The target is a YCII-related domain-containing protein from Eubacteriales. Its binding site is a largely helical, hydrophobic surface running from about Pro76 to Leu101, bordered by residues near the N-terminus.

Target sequence: MKEYRKIFVICRKDGDIEHSDNYCKHGPMGEMEDAIGYGTLLDARKFLTSGDAQAYIDRELPAWGRPLHHPVEVFPWDMLFASPALTWFMLHADVKLPQHLLEPSSGRLLVWRR

The starting design, our first running best, is a 72-residue minibinder: MILTKEEIKAIAKELKEKNNSSAYEKFTRDFLYHFAIFADILGWDDEEVSEIVRKFISADINLEDYKNFANQ

Computed backbone of the complex, before any changes:
Amino acid sequence: MKEYRKIFVICRKDGDIEHSDNYCKHGPMGEMEDAIGYGTLLDARKFLTSGDAQAYIDRELPAWGRPLHHPVEVFPWDMLFASPALTWFMLHADVKLPQHLLEPSSGRLLVWRR
Amino acid sequence: MILTKEEIKAIAKELKEKNNSSAYEKFTRDFLYHFAIFADILGWDDEEVSEIVRKFISADINLEDYKNFANQ
């Protein structure tokens, strides 16, 4: 199994899988000392390590928000979920994807009750 | 011609900054921007990336089918 390159983002723990704005763009800015900026996975602040993401949580987020956020590694299937255009093209073009991207184990985002 | 992942990101940024984008331009922008990060995570080299981008550019994309997919 091929090891993915590591990219981390900060995700809110109370996020809803049906919403795209679960990722931290920035902590409080200017006069909004108690606000956290959120956005999509694309807009999220990116970190090279989980430790860098955690340090951002500990330093830049307000104290009430710190336990409500955690670093999350970005996997290829997260980009597919975040982008209908990427997903649609990959499904409909004759593009050979690595087998592990097609396996249900990536489906922590796709595990559904029937 | 081989496009680098950085060149693809630059193209996507230019498309993102355009106002009055057509539906095709919005679709293209969304694809390229997310694809660049997707390819980085997968560790694809510039040749692998360029092949997919060339397929995208040459594709006869049915935007109505895409809209139906994206709205589900």
């Amino acid at each position: 199994m091929k090891e993915y390159r590591k990219i981390f983002v900060i995700c809110r723990k109370d996020g809803d899988i049906e919403h795209s704005d679960n990722y931290c763009k920035h902590g409080p800015m200017g006069e909004m000392e108690d606000a956290i900026g959120y956005g999509t996975l694309l807009d999220a602040r990116k970190f090279l390590t989980s430790g860098d993401a955690q340090a951002y949580i500990d330093r830049e987020l307000p104290a009430w928000g710190r336990p409500l956020h955690h670093p999350v590694e970005v996997f290829p299937w997260d980009m597919l979920f975040a982008s209908p255009a990427l997903t649609w093209f990959m499904l409909h073009a004759d593009v050979k994807l690595p087998q592990h991207l097609l396996e249900p184990s990536s489906g922590r985002l796709l595990v559904w009750r029937r | 011609m081989i496009l680098t992942k950085e060149e693809i990101k630059a193209i996507a940024k230019e498309l993102k900054e355009k106002n009055n984008s057509s539906a095709y331009e919005k679709f293209t922008r969304d694809f390229l921007y997310h694809f660049a990060i997707f390819a980085d995570i997968l560790g694809w080299d510039d040749e692998e990336v360029s092949e997919i981008v060339r397929k995208f550019i040459s594709a006869d994309i049915n935007l109505e089918d895409y809209k139906n997919f994206a709205n589900q």

Every structure and binding effect here is a computational prediction, not a measurement. All replacements are in the binder.

## Positions 42 and 70

Would swapping the running best for Leu42Lys/Ala70Lys improve predicted binding? No, it is a large setback. Binder Leu42 lies against the target's Tyr4, Pro76 and Leu101, and binder Ala70 against Pro84. The mutant cannot be placed reliably. Both lysines bring charge to nonpolar contacts, and either could be responsible.

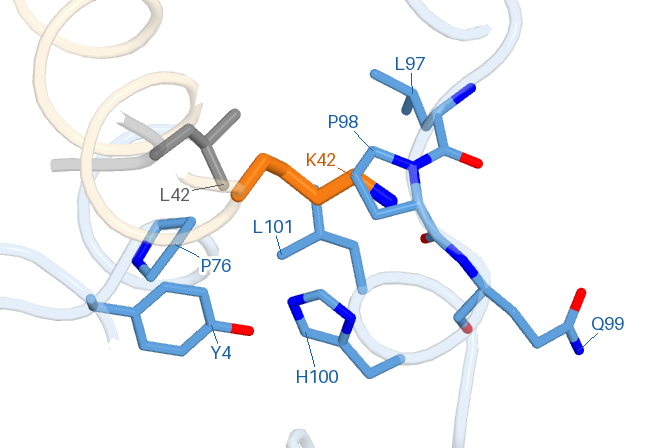
Leu42Lys laid onto the earlier pose near target Tyr4, Pro76 and Leu101, with the old side chain gray, the new one orange and target residues blue. In every panel, a dashed line is a polar contact in that particular model; a bond that most other predictions lack is treated as absent in the text.

## Position 59

Is Ala59Phe a weaker or stronger partner in the model? Much stronger, it appears. This loop alanine only grazes target Phe89, whereas phenylalanine reaches Trp88, Phe89, His92 and Ala93, probably covering an unused aromatic patch. Elsewhere, binder Lys5 leaves the like-charged target Arg5, and binder Lys16 loses its salt bridge to target Asp43. This mutant becomes the running best.

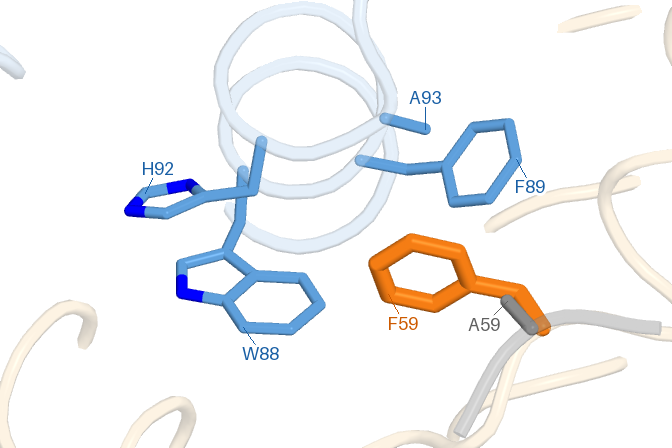
Ala59Phe with target Trp88, Phe89, His92 and Ala93.

## Positions 42 and 66

Does Leu42Phe/Tyr66Trp damage predicted binding? It does, severely. Binder Leu42 meets target Tyr4 and Pro76, while Tyr66, in helix 4, covers target Pro84, Ala85 and Trp88 and hydrogen-bonds to the Ala85 backbone. With both enlarged, no dependable arrangement emerges. Crowding at either site is plausible.

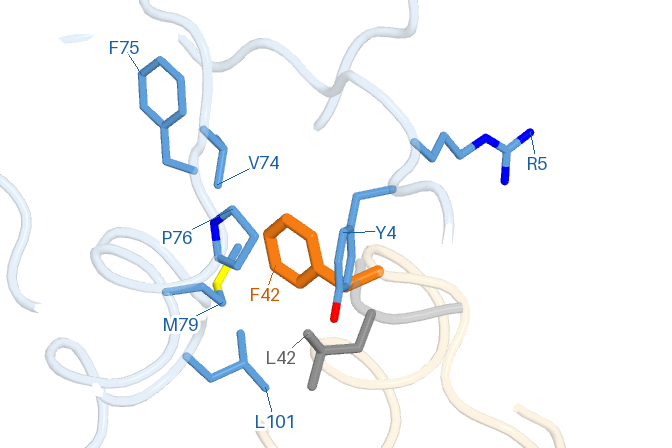
Leu42Phe with target Tyr4, Pro76 and Leu101.

## Positions 38 and 43

Is Phe38Tyr/Gly43Ser worth making? Probably not; binding is predicted to fall sharply. Binder Phe38, in helix 2, nests among the target's Pro76, Met79, Leu80, Leu86, Met90, Leu97 and Leu101, while Gly43 just brushes target Arg5. The mutant's position is uncertain. A buried hydroxyl may be costly, or the loop may need glycine's flexibility.

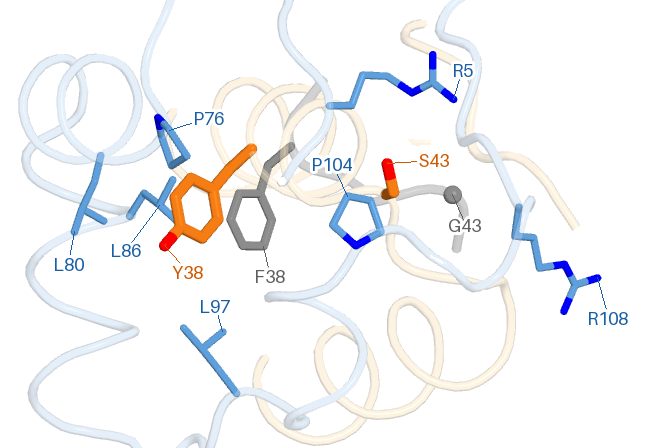
Phe38Tyr/Gly43Ser with target Arg5, Pro76, Leu80, Leu86 and Leu97.

## Position 66

Is Tyr66Lys a predicted gain, loss or wash? A large loss. Tyrosine covers target Pro84, Ala85 and Trp88, but lysine keeps no lasting contact, and binder Phe31 and His34 also lose some packing. A flexible, charged chain seems a poor substitute for a ring on this surface.

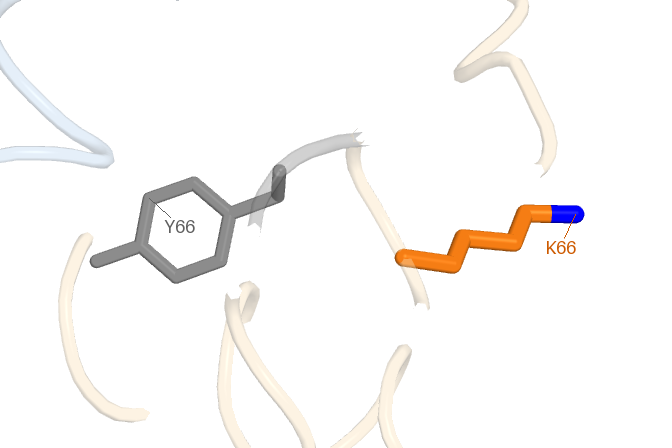
Tyr66Lys, with the old binder laid onto the new pose and no target residue close enough to draw.

## Position 62

Would Asn62Gly hurt the binder's modelled grip? Yes, it would weaken it greatly. This loop asparagine hardly reaches target Trp88, and glycine makes no steady contact. Yet binder Tyr66 loses target Pro84 and Ala85, hydrogen bond included. Perhaps Asn62 helps position helix 4.

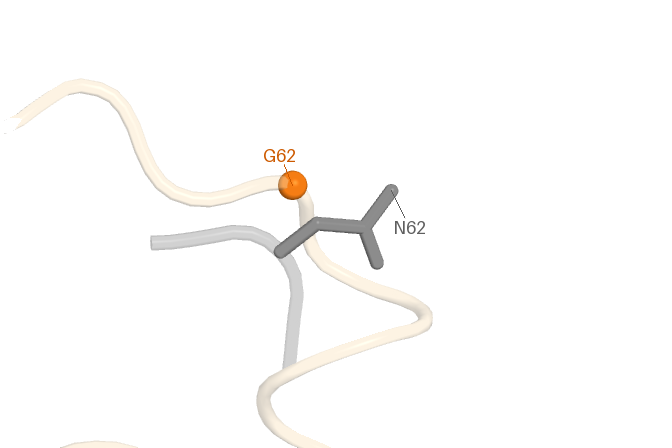
Asn62Gly, with no target residue close enough to draw.

## Position 35

Would trading the running best for Phe35Tyr improve the prediction? No, it is a major setback. Binder Phe35, in helix 2, rests on target Leu86 and Met90, and the mutant has no trustworthy placement. Only a hydroxyl is added, which suggests that this greasy spot offers it neither room nor a hydrogen-bond partner.

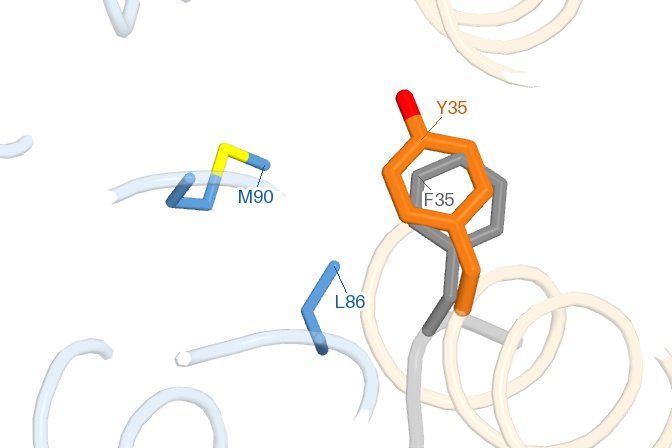
Phe35Tyr with target Leu86 and Met90.

## Positions 42 and 56

Is Leu42Glu/Phe56Tyr predicted to be a weaker or stronger partner? Far weaker. Binder Leu42 touches target Tyr4 and Pro76, and Phe56, in helix 3, touches target Phe89. The model cannot settle the mutant on the target. Both replacements add polarity to hydrophobic contacts, and their effects cannot be separated.

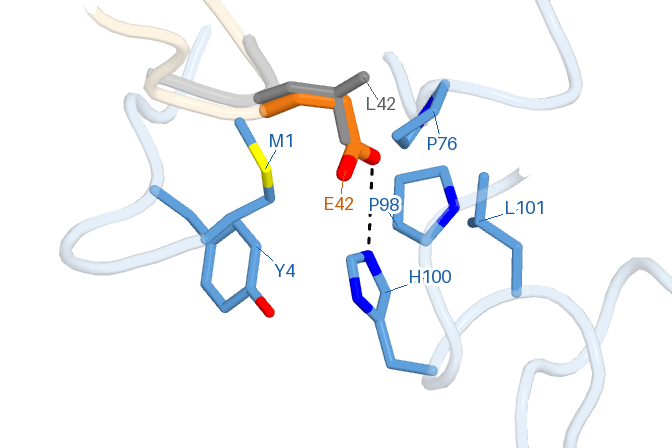
Leu42Glu with target Tyr4, Pro76 and Leu101.

## Positions 44 and 55

Does Trp44Asp/Lys55Tyr harm computed binding? It does; binding suffers badly. Binder Trp44 only skims target Pro98, while Lys55 lies along target Phe89 and hydrogen-bonds to the Ala93 backbone. No convincing complex emerges. Tyrosine may not reproduce that bond, or the tryptophan may support the binder's own fold.

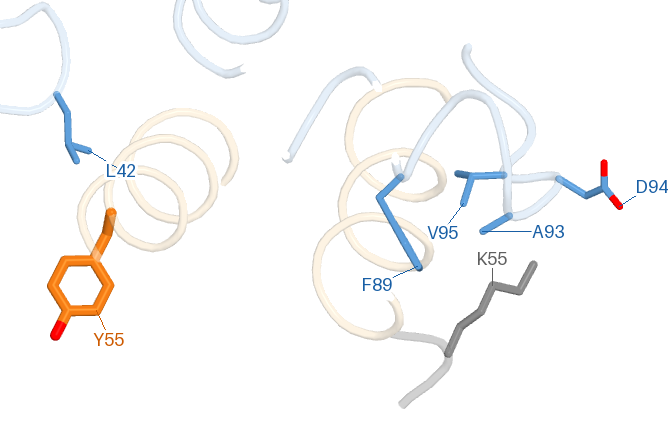
Lys55Tyr laid onto the earlier pose near target Phe89, Ala93, Asp94 and Val95.

## Position 27

Is Phe27Leu worth a try? Probably not; a steep drop in binding is predicted. In helix 2, phenylalanine spans target Ala85 and Trp88, but leucine keeps only Ala85. Binder Phe31, His34 and Phe38 also shed some packing. Hydrophobicity alone seems insufficient, as reaching Trp88 apparently takes the longer ring.

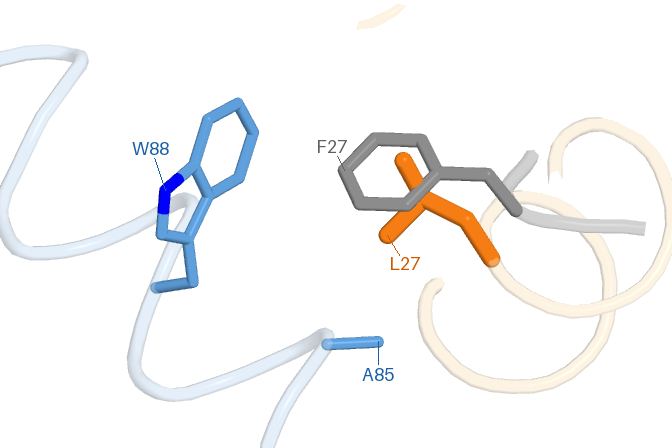
Phe27Leu with target Ala85 and Trp88.

## Position 42

Does Leu42Gln compute as a gain, loss or wash? A heavy loss. Leucine fits against target Tyr4 and Pro76, while glutamine leaves the binder's placement in doubt. This replacement isolates the position. With the earlier lysine, phenylalanine and glutamate pairings, it suggests a need for a nonpolar side chain of leucine's size.

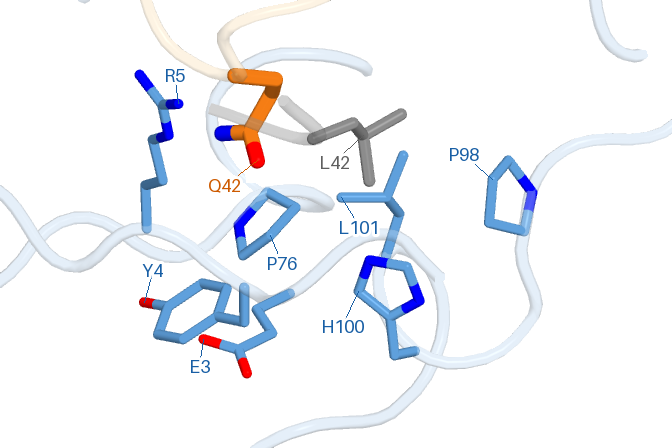
Leu42Gln with target Tyr4, Pro76 and Leu101.

## Position 52

Would Ile52Gln loosen the predicted hold on the target? Yes, considerably. Isoleucine, in helix 3, presses against target Val95, whereas glutamine only grazes Val95 and Phe89. Binder Phe38 also loses target Leu97. A polar amide probably seals this hydrophobic edge poorly.

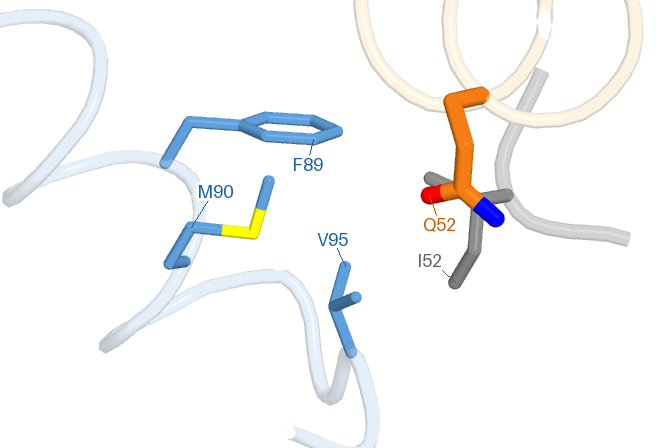
Ile52Gln with target Phe89, Met90 and Val95.

## Positions 33 and 41

Would Tyr33Lys/Ile41Val improve on the running best? No, a setback is predicted. Binder position 33 trades contact with the target's Leu42 for a salt bridge to its Asp43. Binder Val41 keeps the backbone hydrogen bond to target Arg5 and finds Met79, but loses isoleucine's contacts with Tyr4, Ile7, Val74 and Pro76. Binder Asp30 also loses its hydrogen bond to target Ser83. The salt bridge seems not to repay these losses, though neither replacement can be singled out.

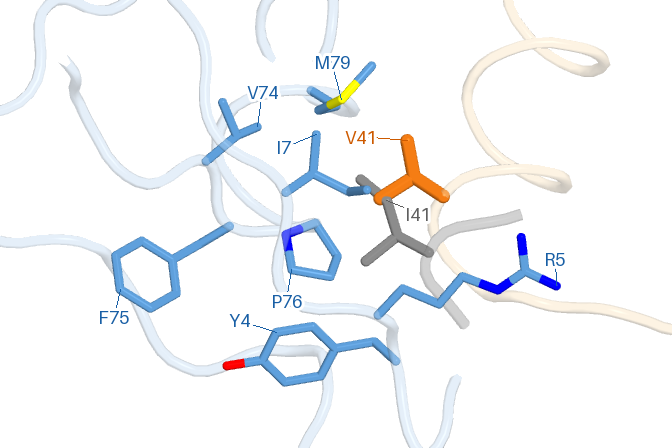
Ile41Val with target Tyr4, Arg5, Ile7, Val74, Pro76 and Met79.

## Positions 66 and 70

Does Tyr66Phe/Ala70Arg make a weaker or stronger modelled partner? Stronger, it appears. Binder Phe66 still covers target Pro84, Ala85 and Trp88, without tyrosine's hydrogen bond. Binder Arg70 leans on Pro84, which alanine scarcely reached, while binder Phe69 lets go of it. The ring seems to matter more than the hydroxyl, but the credit belongs to the pair. Both are carried forward in the new running best.

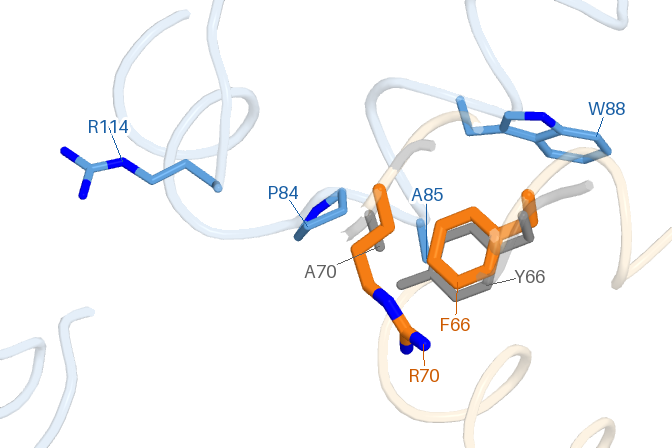
Tyr66Phe/Ala70Arg with target Pro84, Ala85, Trp88 and Arg114.

## Positions 27 and 33

Does Phe27Leu/Tyr33Lys damage binding in the model? It does, drastically. Binder Phe27 contacts target Ala85 and Trp88, and binder Tyr33 contacts the target's Leu42. With both rings gone, the mutant finds no reliable seat. Phe27Leu was already costly alone, so the lysine's share is unclear.

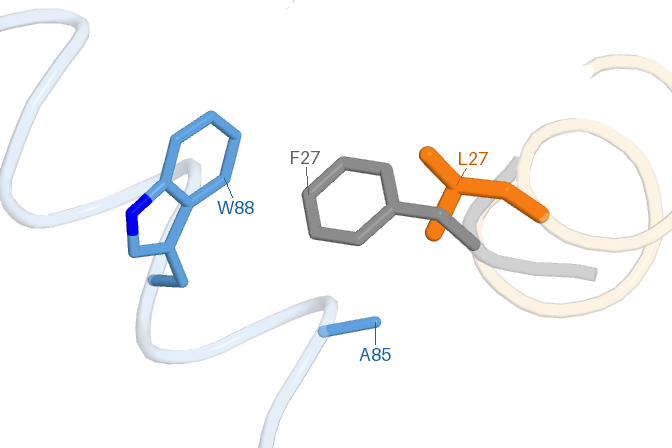
Phe27Leu with target Ala85 and Trp88.

## Position 59

Is Phe59Tyr worthwhile? Probably not; binding is expected to fall. Tyrosine retains target Trp88 and Phe89 but gives up His92 and Ala93, and binder Phe69 loses target Thr87. The hydroxyl may keep the ring from settling fully into the patch.

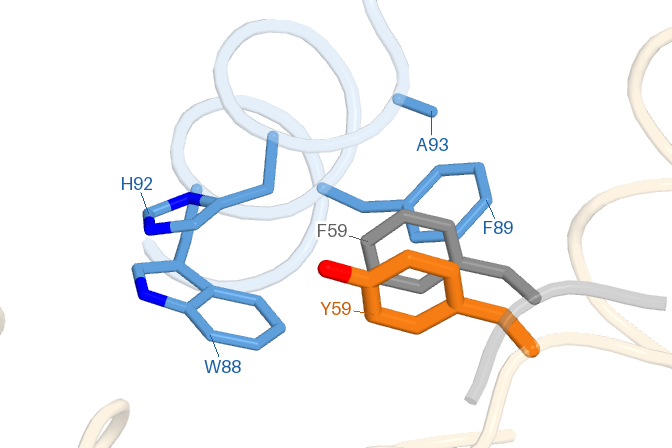
Phe59Tyr with target Trp88, Phe89, His92 and Ala93.

## Position 66

Is Phe66His expected to gain, lose or break even? It loses, by a wide margin. Histidine touches and hydrogen-bonds to target Trp88 but abandons Pro84 and Ala85, while binder Phe69 loses target Thr87 and Trp88. Taken with the other mutants here, this suggests that the broad benzene ring shared by phenylalanine and tyrosine suits the site.

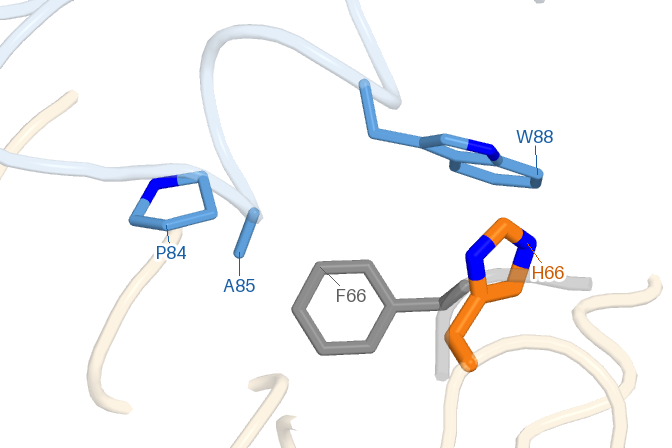
Phe66His with target Pro84, Ala85 and Trp88.

## The best design

The overall best is Ala59Phe/Tyr66Phe/Ala70Arg, with a confidently modelled interface and far better predicted binding than the start.

Its sequence: MILTKEEIKAIAKELKEKNNSSAYEKFTRDFLYHFAIFADILGWDDEEVSEIVRKFISFDINLEDFKNFRNQ

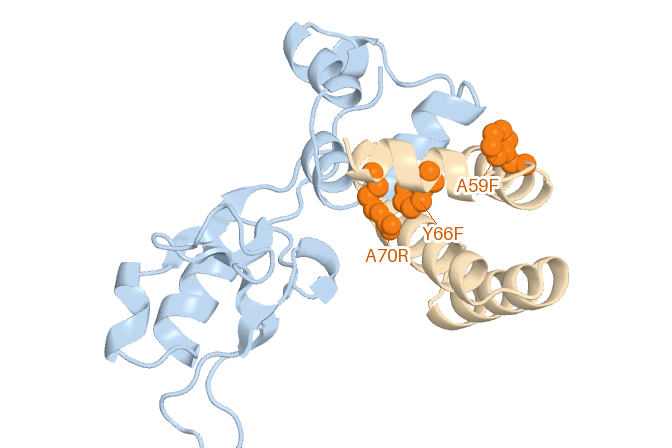
The whole final complex, with the target pale blue, the binder pale orange and side chains that differ from the start as orange spheres.

## What this target wants

The predictions favor broad hydrophobic coverage. In binder helix 2, that means Phe27 reaching target Trp88, Phe35 on Leu86 and Met90, and the binder's Leu42 against Tyr4 and Pro76. Binder Phe31, His34, Phe38 and Ile41 also carry the modelled interface, though none was tested alone.

Further along, the predictions favor binder Ile52 against target Val95, Phe59 across Trp88, Phe89, His92 and Ala93, and Phe66 paired with Arg70 near Pro84. They also favor keeping binder Asn62, despite its slight contact.

They disfavor hydroxyls on binder rings 35 and 59, a smaller side chain at 27, glutamine at 42 or 52, and lysine or histidine at 66. In these models, a new salt bridge or hydrogen bond does not make up for lost hydrophobic packing.